User: The target is a DUF4031 domain-containing protein.

Target sequence: MAVYVDDMKWPFKGMVMCHMLADTTEELHAMAALLGMERRWVQYPGTPKEHYDIPMQRRVLAVEAGAIEVNWRFVVGLIRSRRDDAT

Starting binder: QPDQSSEEEHIAVMRRKYPKDFARLKALARKLEENGGEMSEADEKEFERLMKKLGFNGRALLHLLPDQ

Backbone model:
Amino acid sequence: MAVYVDDMKWPFKGMVMCHMLADTTEELHAMAALLGMERRWVQYPGTPKEHYDIPMQRRVLAVEAGAIEVNWRFVVGLIRSRRDDAT
Amino acid sequence: QPDQSSEEEHIAVMRRKYPKDFARLKALARKLEENGGEMSEADEKEFERLMKKLGFNGRALLHLLPDQ
Repeated sequence: MAVYVDDMKWPFKGMVMCHMLADTTEELHAMAALLGMERRWVQYPGTPKEHYDIPMQRRVLAVEAGAIEVNWRFVVGLIRSRRDDAT
Repeated sequence: QPDQSSEEEHIAVMRRKYPKDFARLKALARKLEENGGEMSEADEKEFERLMKKLGFNGRALLHLLPDQ
């Protein structure tokens, strides 16, 4: 069970952002809380696409806390896997 | 969620302005998701070309994937 941060970078309000996803919703929100992110900032809550947009500074902290750096191809596969989860 | 609204506007513009290219990009994104992140080299090159042509970056990728 793990948290992932991707390599898709874009500018936002003077910051550079990426995506943060996880194997489970619980892990995603636990890491987000550790990083000081507010729950209401989550994107696509309750769906396979559930994630946070995080700045590079927080990405560094996530990796230090055990998040795994991944590419966009992995992120797409993760979303598919979450769509296919538990019957 | 002001940023999600801005990306949705960009998507709507590109869907209207370049309907065939946008439809192809969506089809490739669906194929990519269905195959767990795997595509042929030719499809990858086409996907990257269309992303660049329509002005999409990594933020848009998640908006292009099926919601459900």

Reply: All structures and binding effects here are computed predictions, not experimental measurements.

User: Might changing the binder's glutamine 1 to threonine and leucine 62 to glutamate weaken binding?

Reply: Yes, predicted binding is weaker. Gln1 has no stable contact, but Leu62, in the binder's fourth helix, rests against target His19 and His51. The variant cannot be placed reliably; a charge may be costly where leucine covers those rings.

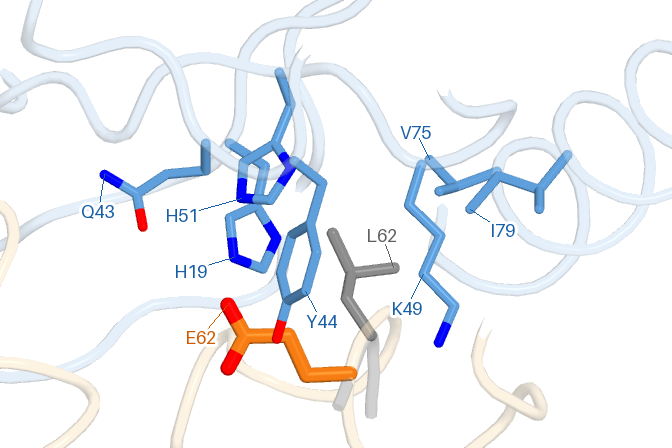
Leucine 62 to glutamate near target His19 and His51, with the old side chain gray, the new orange and target residues blue. Dashes in these pictures mark polar contacts in a single prediction; the text goes by what most predictions agree on, which may be fewer bonds.

User: How would binding shift with glutamate 38 to proline and leucine 62 to lysine?

Reply: It would likely weaken greatly. Loop residue Glu38 only grazes target Arg73, and the variant's placement is uncertain. Both charges at binder position 62 now accompany losses, suggesting a nonpolar preference, though neither is tested alone.

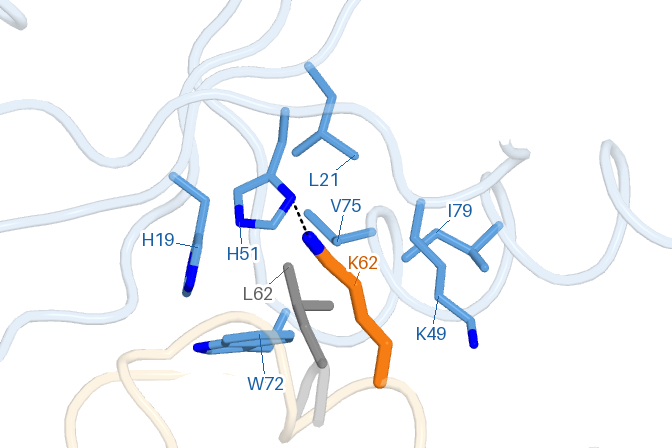
Leucine 62 to lysine near target His19, Lys49 and His51.

User: Do leucine 61 to methionine and leucine 65 to alanine give better affinity than the incumbent, the best design so far?

Reply: No, poorer predicted affinity. Binder Leu61 sits against target Met8, Trp72 and Val76, while Leu65 makes a backbone hydrogen bond to target Lys49. Flexible methionine and small alanine may fit less snugly, but no dependable model shows this.

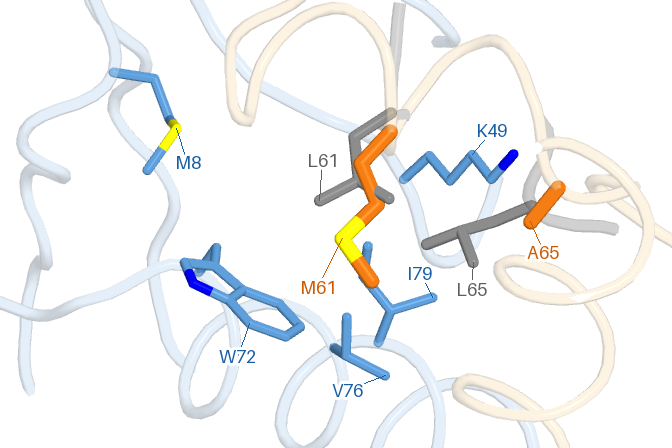
Leucine 61 to methionine and leucine 65 to alanine near target Met8, Lys49 and Trp72.

User: Do glutamine 4 to phenylalanine and glycine 58 to glutamine reduce affinity?

Reply: No, computed affinity is about the same, so the incumbent stays. Where contact was marginal, binder Phe4 now meets target Gln43 and Tyr44, and binder Gln58 meets target Met8. This extra packing brings no evident benefit.

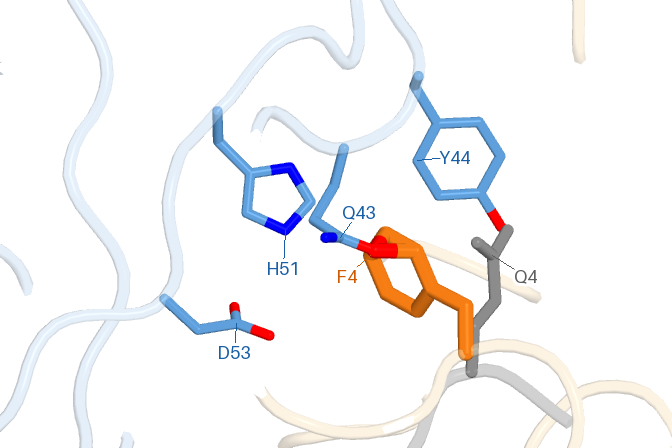
Glutamine 4 to phenylalanine near target Gln43 and Tyr44.

User: Does the variant with aspartate 3 to asparagine and aspartate 67 to asparagine hold on more tightly?

Reply: Seemingly not; its modelled grip stays similar, and it is not adopted. Binder position 3 remains unengaged. Position 67 trades a salt bridge with target Lys49 for a hydrogen bond and touches target Tyr44, so its charge seems dispensable.

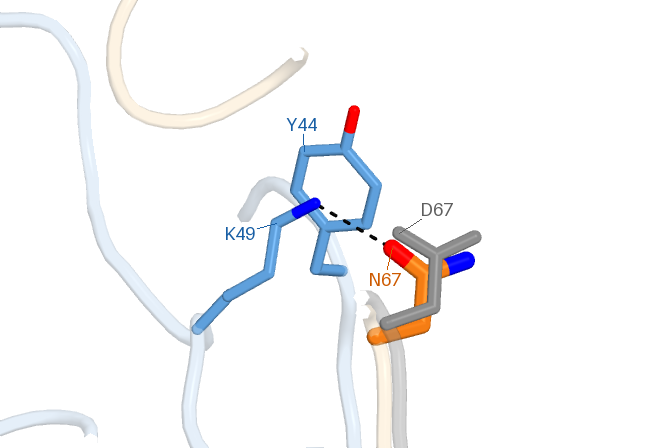
Aspartate 67 to asparagine near target Tyr44 and Lys49.

User: Say what glutamate 44 to isoleucine and arginine 59 to methionine do to the interaction.

Reply: They are predicted to loosen it. Binder Glu44, in the third helix, forms a salt bridge with target Arg73, and binder Arg59 lies against target Trp10. The new contacts are uncertain, but isoleucine cannot keep that bridge.

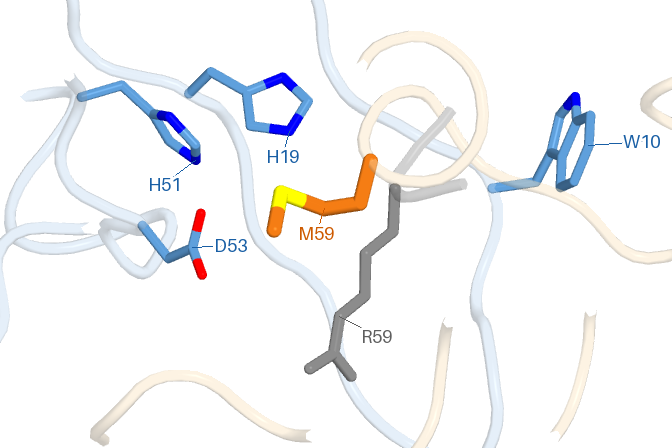
Arginine 59 to methionine near target Trp10 and Asp53.

User: Might glutamate 33 to aspartate and proline 66 to aspartate make a weaker binder?

Reply: Yes, a weaker one is expected. Binder Glu33, in the second helix, touches target Val76 and Arg80 and pairs with Arg83, which also has a backbone hydrogen bond with binder Pro66. Shorter reach or a floppier tail could matter, though no clear arrangement emerges.

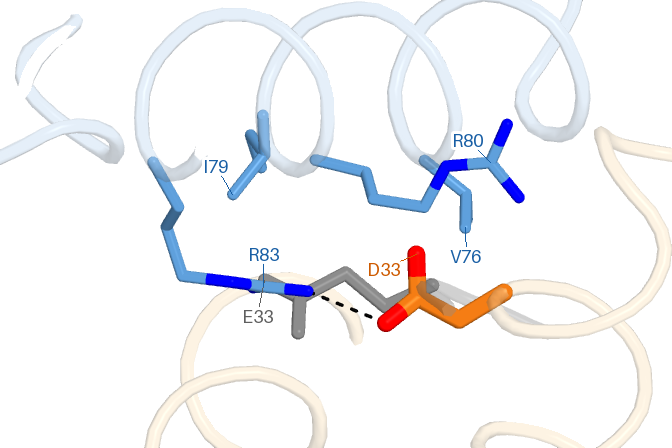
Glutamate 33 to aspartate near target Val76, Arg80 and Arg83.

User: How would binding shift with glutamate 34 to glutamine and glycine 36 to tryptophan?

Reply: It would likely weaken. Binder Glu34 makes a backbone hydrogen bond to target Arg80, and the binder's loop skims target Gly77 at Gly36. Without a trustworthy structure, crowding by tryptophan and lost charge attraction are only possibilities.

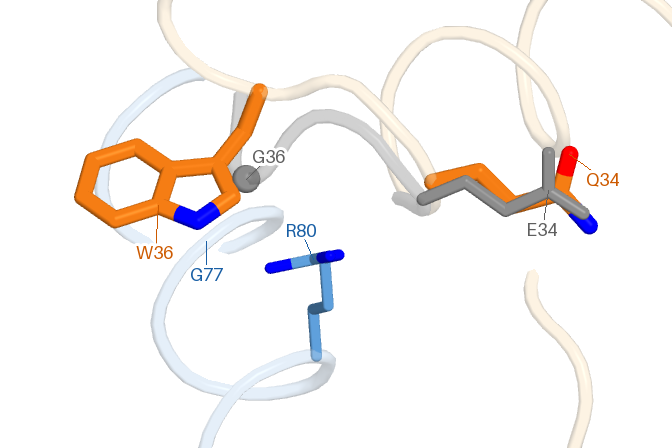
Glycine 36 to tryptophan and glutamate 34 to glutamine near target Gly77 and Arg80.

User: Do glutamate 34 to glutamine and arginine 59 to tyrosine improve on the incumbent's affinity?

Reply: No, computed affinity is poorer. Whether tyrosine replaces arginine's packing against target Trp10 is unresolved. Both binder positions have changed in earlier losing pairs, so neither can take the blame alone.

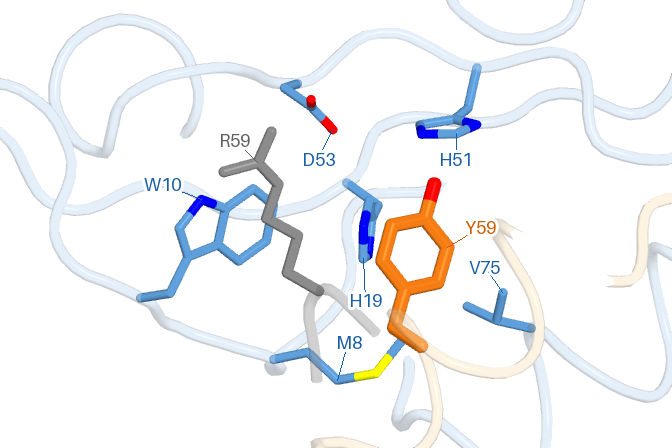
Arginine 59 to tyrosine, overlaid on the earlier design's pose, near target Trp10 and His19.

User: Do phenylalanine 47 to leucine and leucine 65 to histidine reduce affinity?

Reply: Yes, they reduce predicted affinity. Binder Phe47 leans on target Trp72, and binder Leu65 has its backbone bond to target Lys49. Losing aromatic packing or adding polarity might hurt, but the variant's contacts remain unknown.

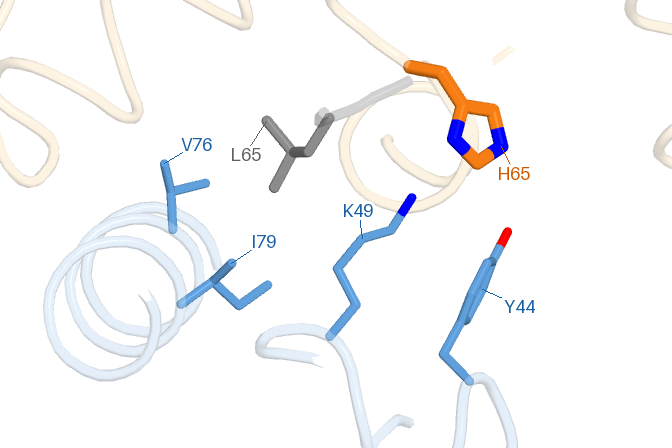
Leucine 65 to histidine, overlaid on the earlier design's pose, near target Lys49, Val76 and Ile79.

User: Does the variant with leucine 32 to phenylalanine and proline 66 to tryptophan hold on more tightly?

Reply: Seemingly not; its modelled grip loosens. Binder Leu32 already nestles against target Trp72 and Val76, and binder Pro66 adjoins target Arg83. The larger rings may not fit, although the model cannot settle their placement.

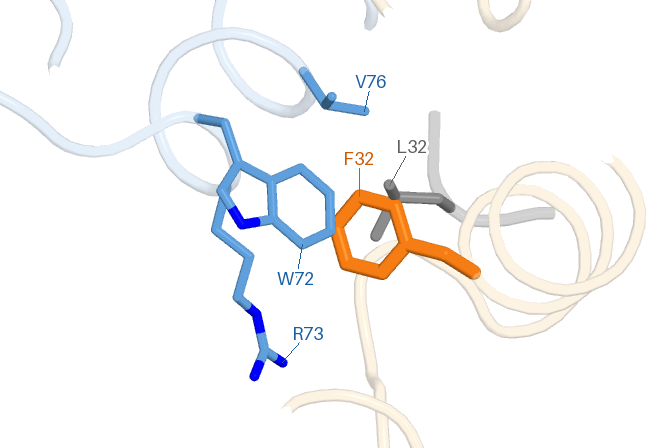
Leucine 32 to phenylalanine near target Trp72, Arg73 and Val76.

User: Say what glutamate 33 to valine and glycine 58 to asparagine do to the interaction.

Reply: They tighten the predicted interaction, and this variant becomes the incumbent. Binder Val33 packs against target Arg80 and Arg83, while binder Glu34 takes over the Arg83 salt bridge. Binder Asn58 meets target Met8 and hydrogen-bonds to the target's Lys9 backbone. The earlier glutamine lacks that bond, so it may contribute. Meanwhile, binder Leu61 loses contact with target Trp72.

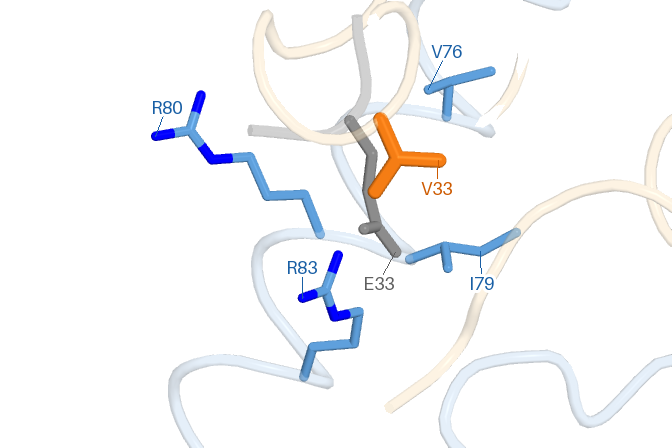
Glutamate 33 to valine near target Arg80 and Arg83.

User: Might glutamine 1 to serine and leucine 61 to phenylalanine make this incumbent weaker?

Reply: Not weaker; it is predicted to be far stronger, and both substitutions carry forward. Leu61 packs only against target Met8, whereas Phe61 also reaches target Trp72 and Val76, plausibly filling that hydrophobic patch. Binder position 1 swaps hydrogen bonds with target Arg40 and Trp41 for one with Gln43. Binder Gln4 gains bonds to target Gln43 and Tyr44, so either region could contribute.

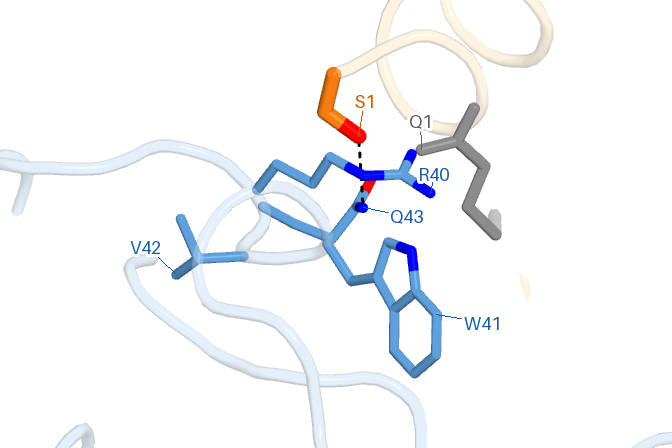
Glutamine 1 to serine, with the old binder overlaid on the new pose, near target Arg40, Trp41 and Gln43.

User: How would binding shift with asparagine 58 to glycine and phenylalanine 61 to leucine?

Reply: It would likely weaken sharply. These reversions remove the bond to target Lys9 and packing against target Trp10 and Val76. Binder Ser1 and Gln4 also lose their hydrogen bonds. This supports Asn58 and Phe61 as a pair without separating them.

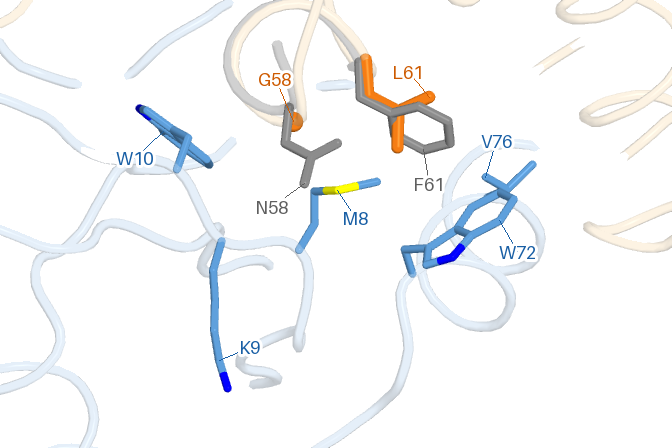
Phenylalanine 61 to leucine and asparagine 58 to glycine near target Met8, Lys9 and Trp72.

User: Do aspartate 3 to phenylalanine and leucine 65 to phenylalanine give better affinity than the incumbent?

Reply: No, far poorer predicted affinity. Binder Asp3 hardly contacts the target, whereas Phe3 reaches target Met15, Met17 and Trp41, among others. Binder Phe65 adds target Val76 and Ile79. Yet binder Ser1 and Gln4 lose their bonds to target Gln43 and Tyr44, suggesting that the new packing displaces a better arrangement.

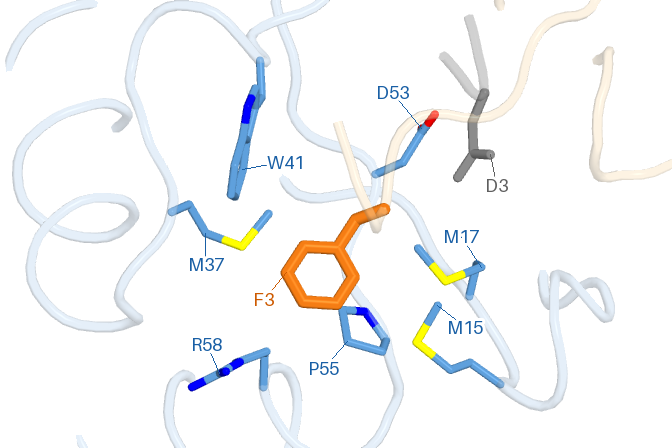
Aspartate 3 to phenylalanine, with the old binder overlaid on the new pose, near target Met15, Met17 and Trp41.

User: Do serine 5 to proline and asparagine 58 to proline reduce affinity?

Reply: Yes, computed affinity falls. Binder position 5 has no lasting contact either way, while Pro58 gives up target Met8, Lys9 and Trp10. The bonds from binder Ser1 and Gln4 vanish again. Both prolines sit in helices, which they may distort.

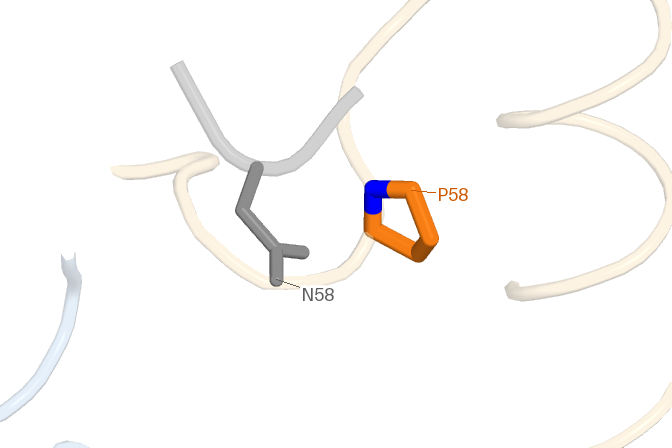
Asparagine 58 to proline, with the old binder overlaid on the new pose and no target residue close enough to draw.

User: Does the variant with glutamate 34 to aspartate and glutamate 41 to alanine hold on more tightly?

Reply: Seemingly yes, by prediction, and it becomes the incumbent. Binder Asp34 keeps the backbone bond to target Arg80 and forms a salt bridge with target Arg83, absent in the preceding incumbent. The shorter acid may align better, though Ala41, without steady target contact, could help indirectly.

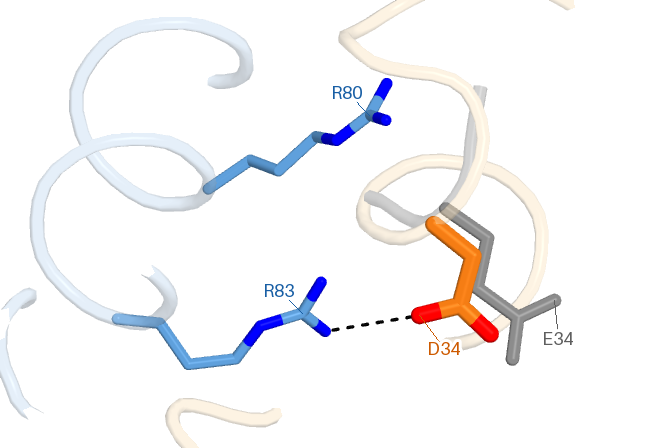
Glutamate 34 to aspartate near target Arg80 and Arg83.

User: Say what methionine 14 to leucine and glutamate 38 to glutamine do to the interaction.

Reply: They loosen the modelled interaction. Binder position 14 stays out of contact, and Gln38 merely begins to brush target Arg73. The contacts do not explain this loss.

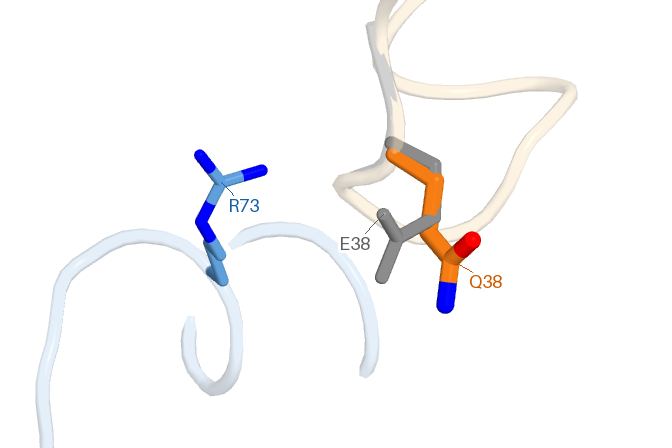
Glutamate 38 to glutamine near target Arg73.

User: Which design is best overall?

Reply: The incumbent carrying Ser1, Val33, Asp34, Ala41, Asn58 and Phe61 is predicted to bind far better than the start, with a confidently modelled interface.

Final binder: SPDQSSEEEHIAVMRRKYPKDFARLKALARKLVDNGGEMSAADEKEFERLMKKLGFNNRAFLHLLPDQ

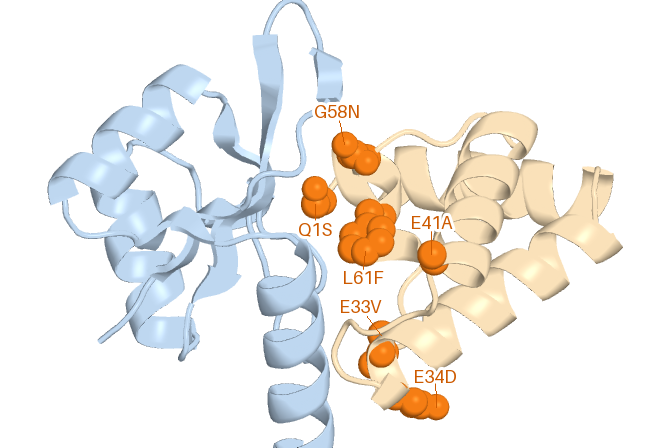
The final complex, with the target pale blue, the binder pale orange and side chains that differ from the start as orange spheres.

User: What does this target want from a binder?

Reply: The predictions favor a hydrophobic center: aromatic Phe61 against target Met8, Trp72 and Val76, binder Leu32 alongside, and binder Leu62 against target His19 and His51. Around it, they favor a short amide at binder position 58 for the target's Lys9 backbone, arginine at 59 against target Trp10, and acids at 34 and 44 for target Arg83 and Arg73. Polar binder residues Ser1, Gln4, Glu8 and His63 supply hydrogen bonds to target Gln43 and Tyr44.

They disfavor charge at binder position 62, proline at 58, and added bulk that disrupts those hydrogen bonds. Because substitutions come in pairs, each single-position preference remains an inference.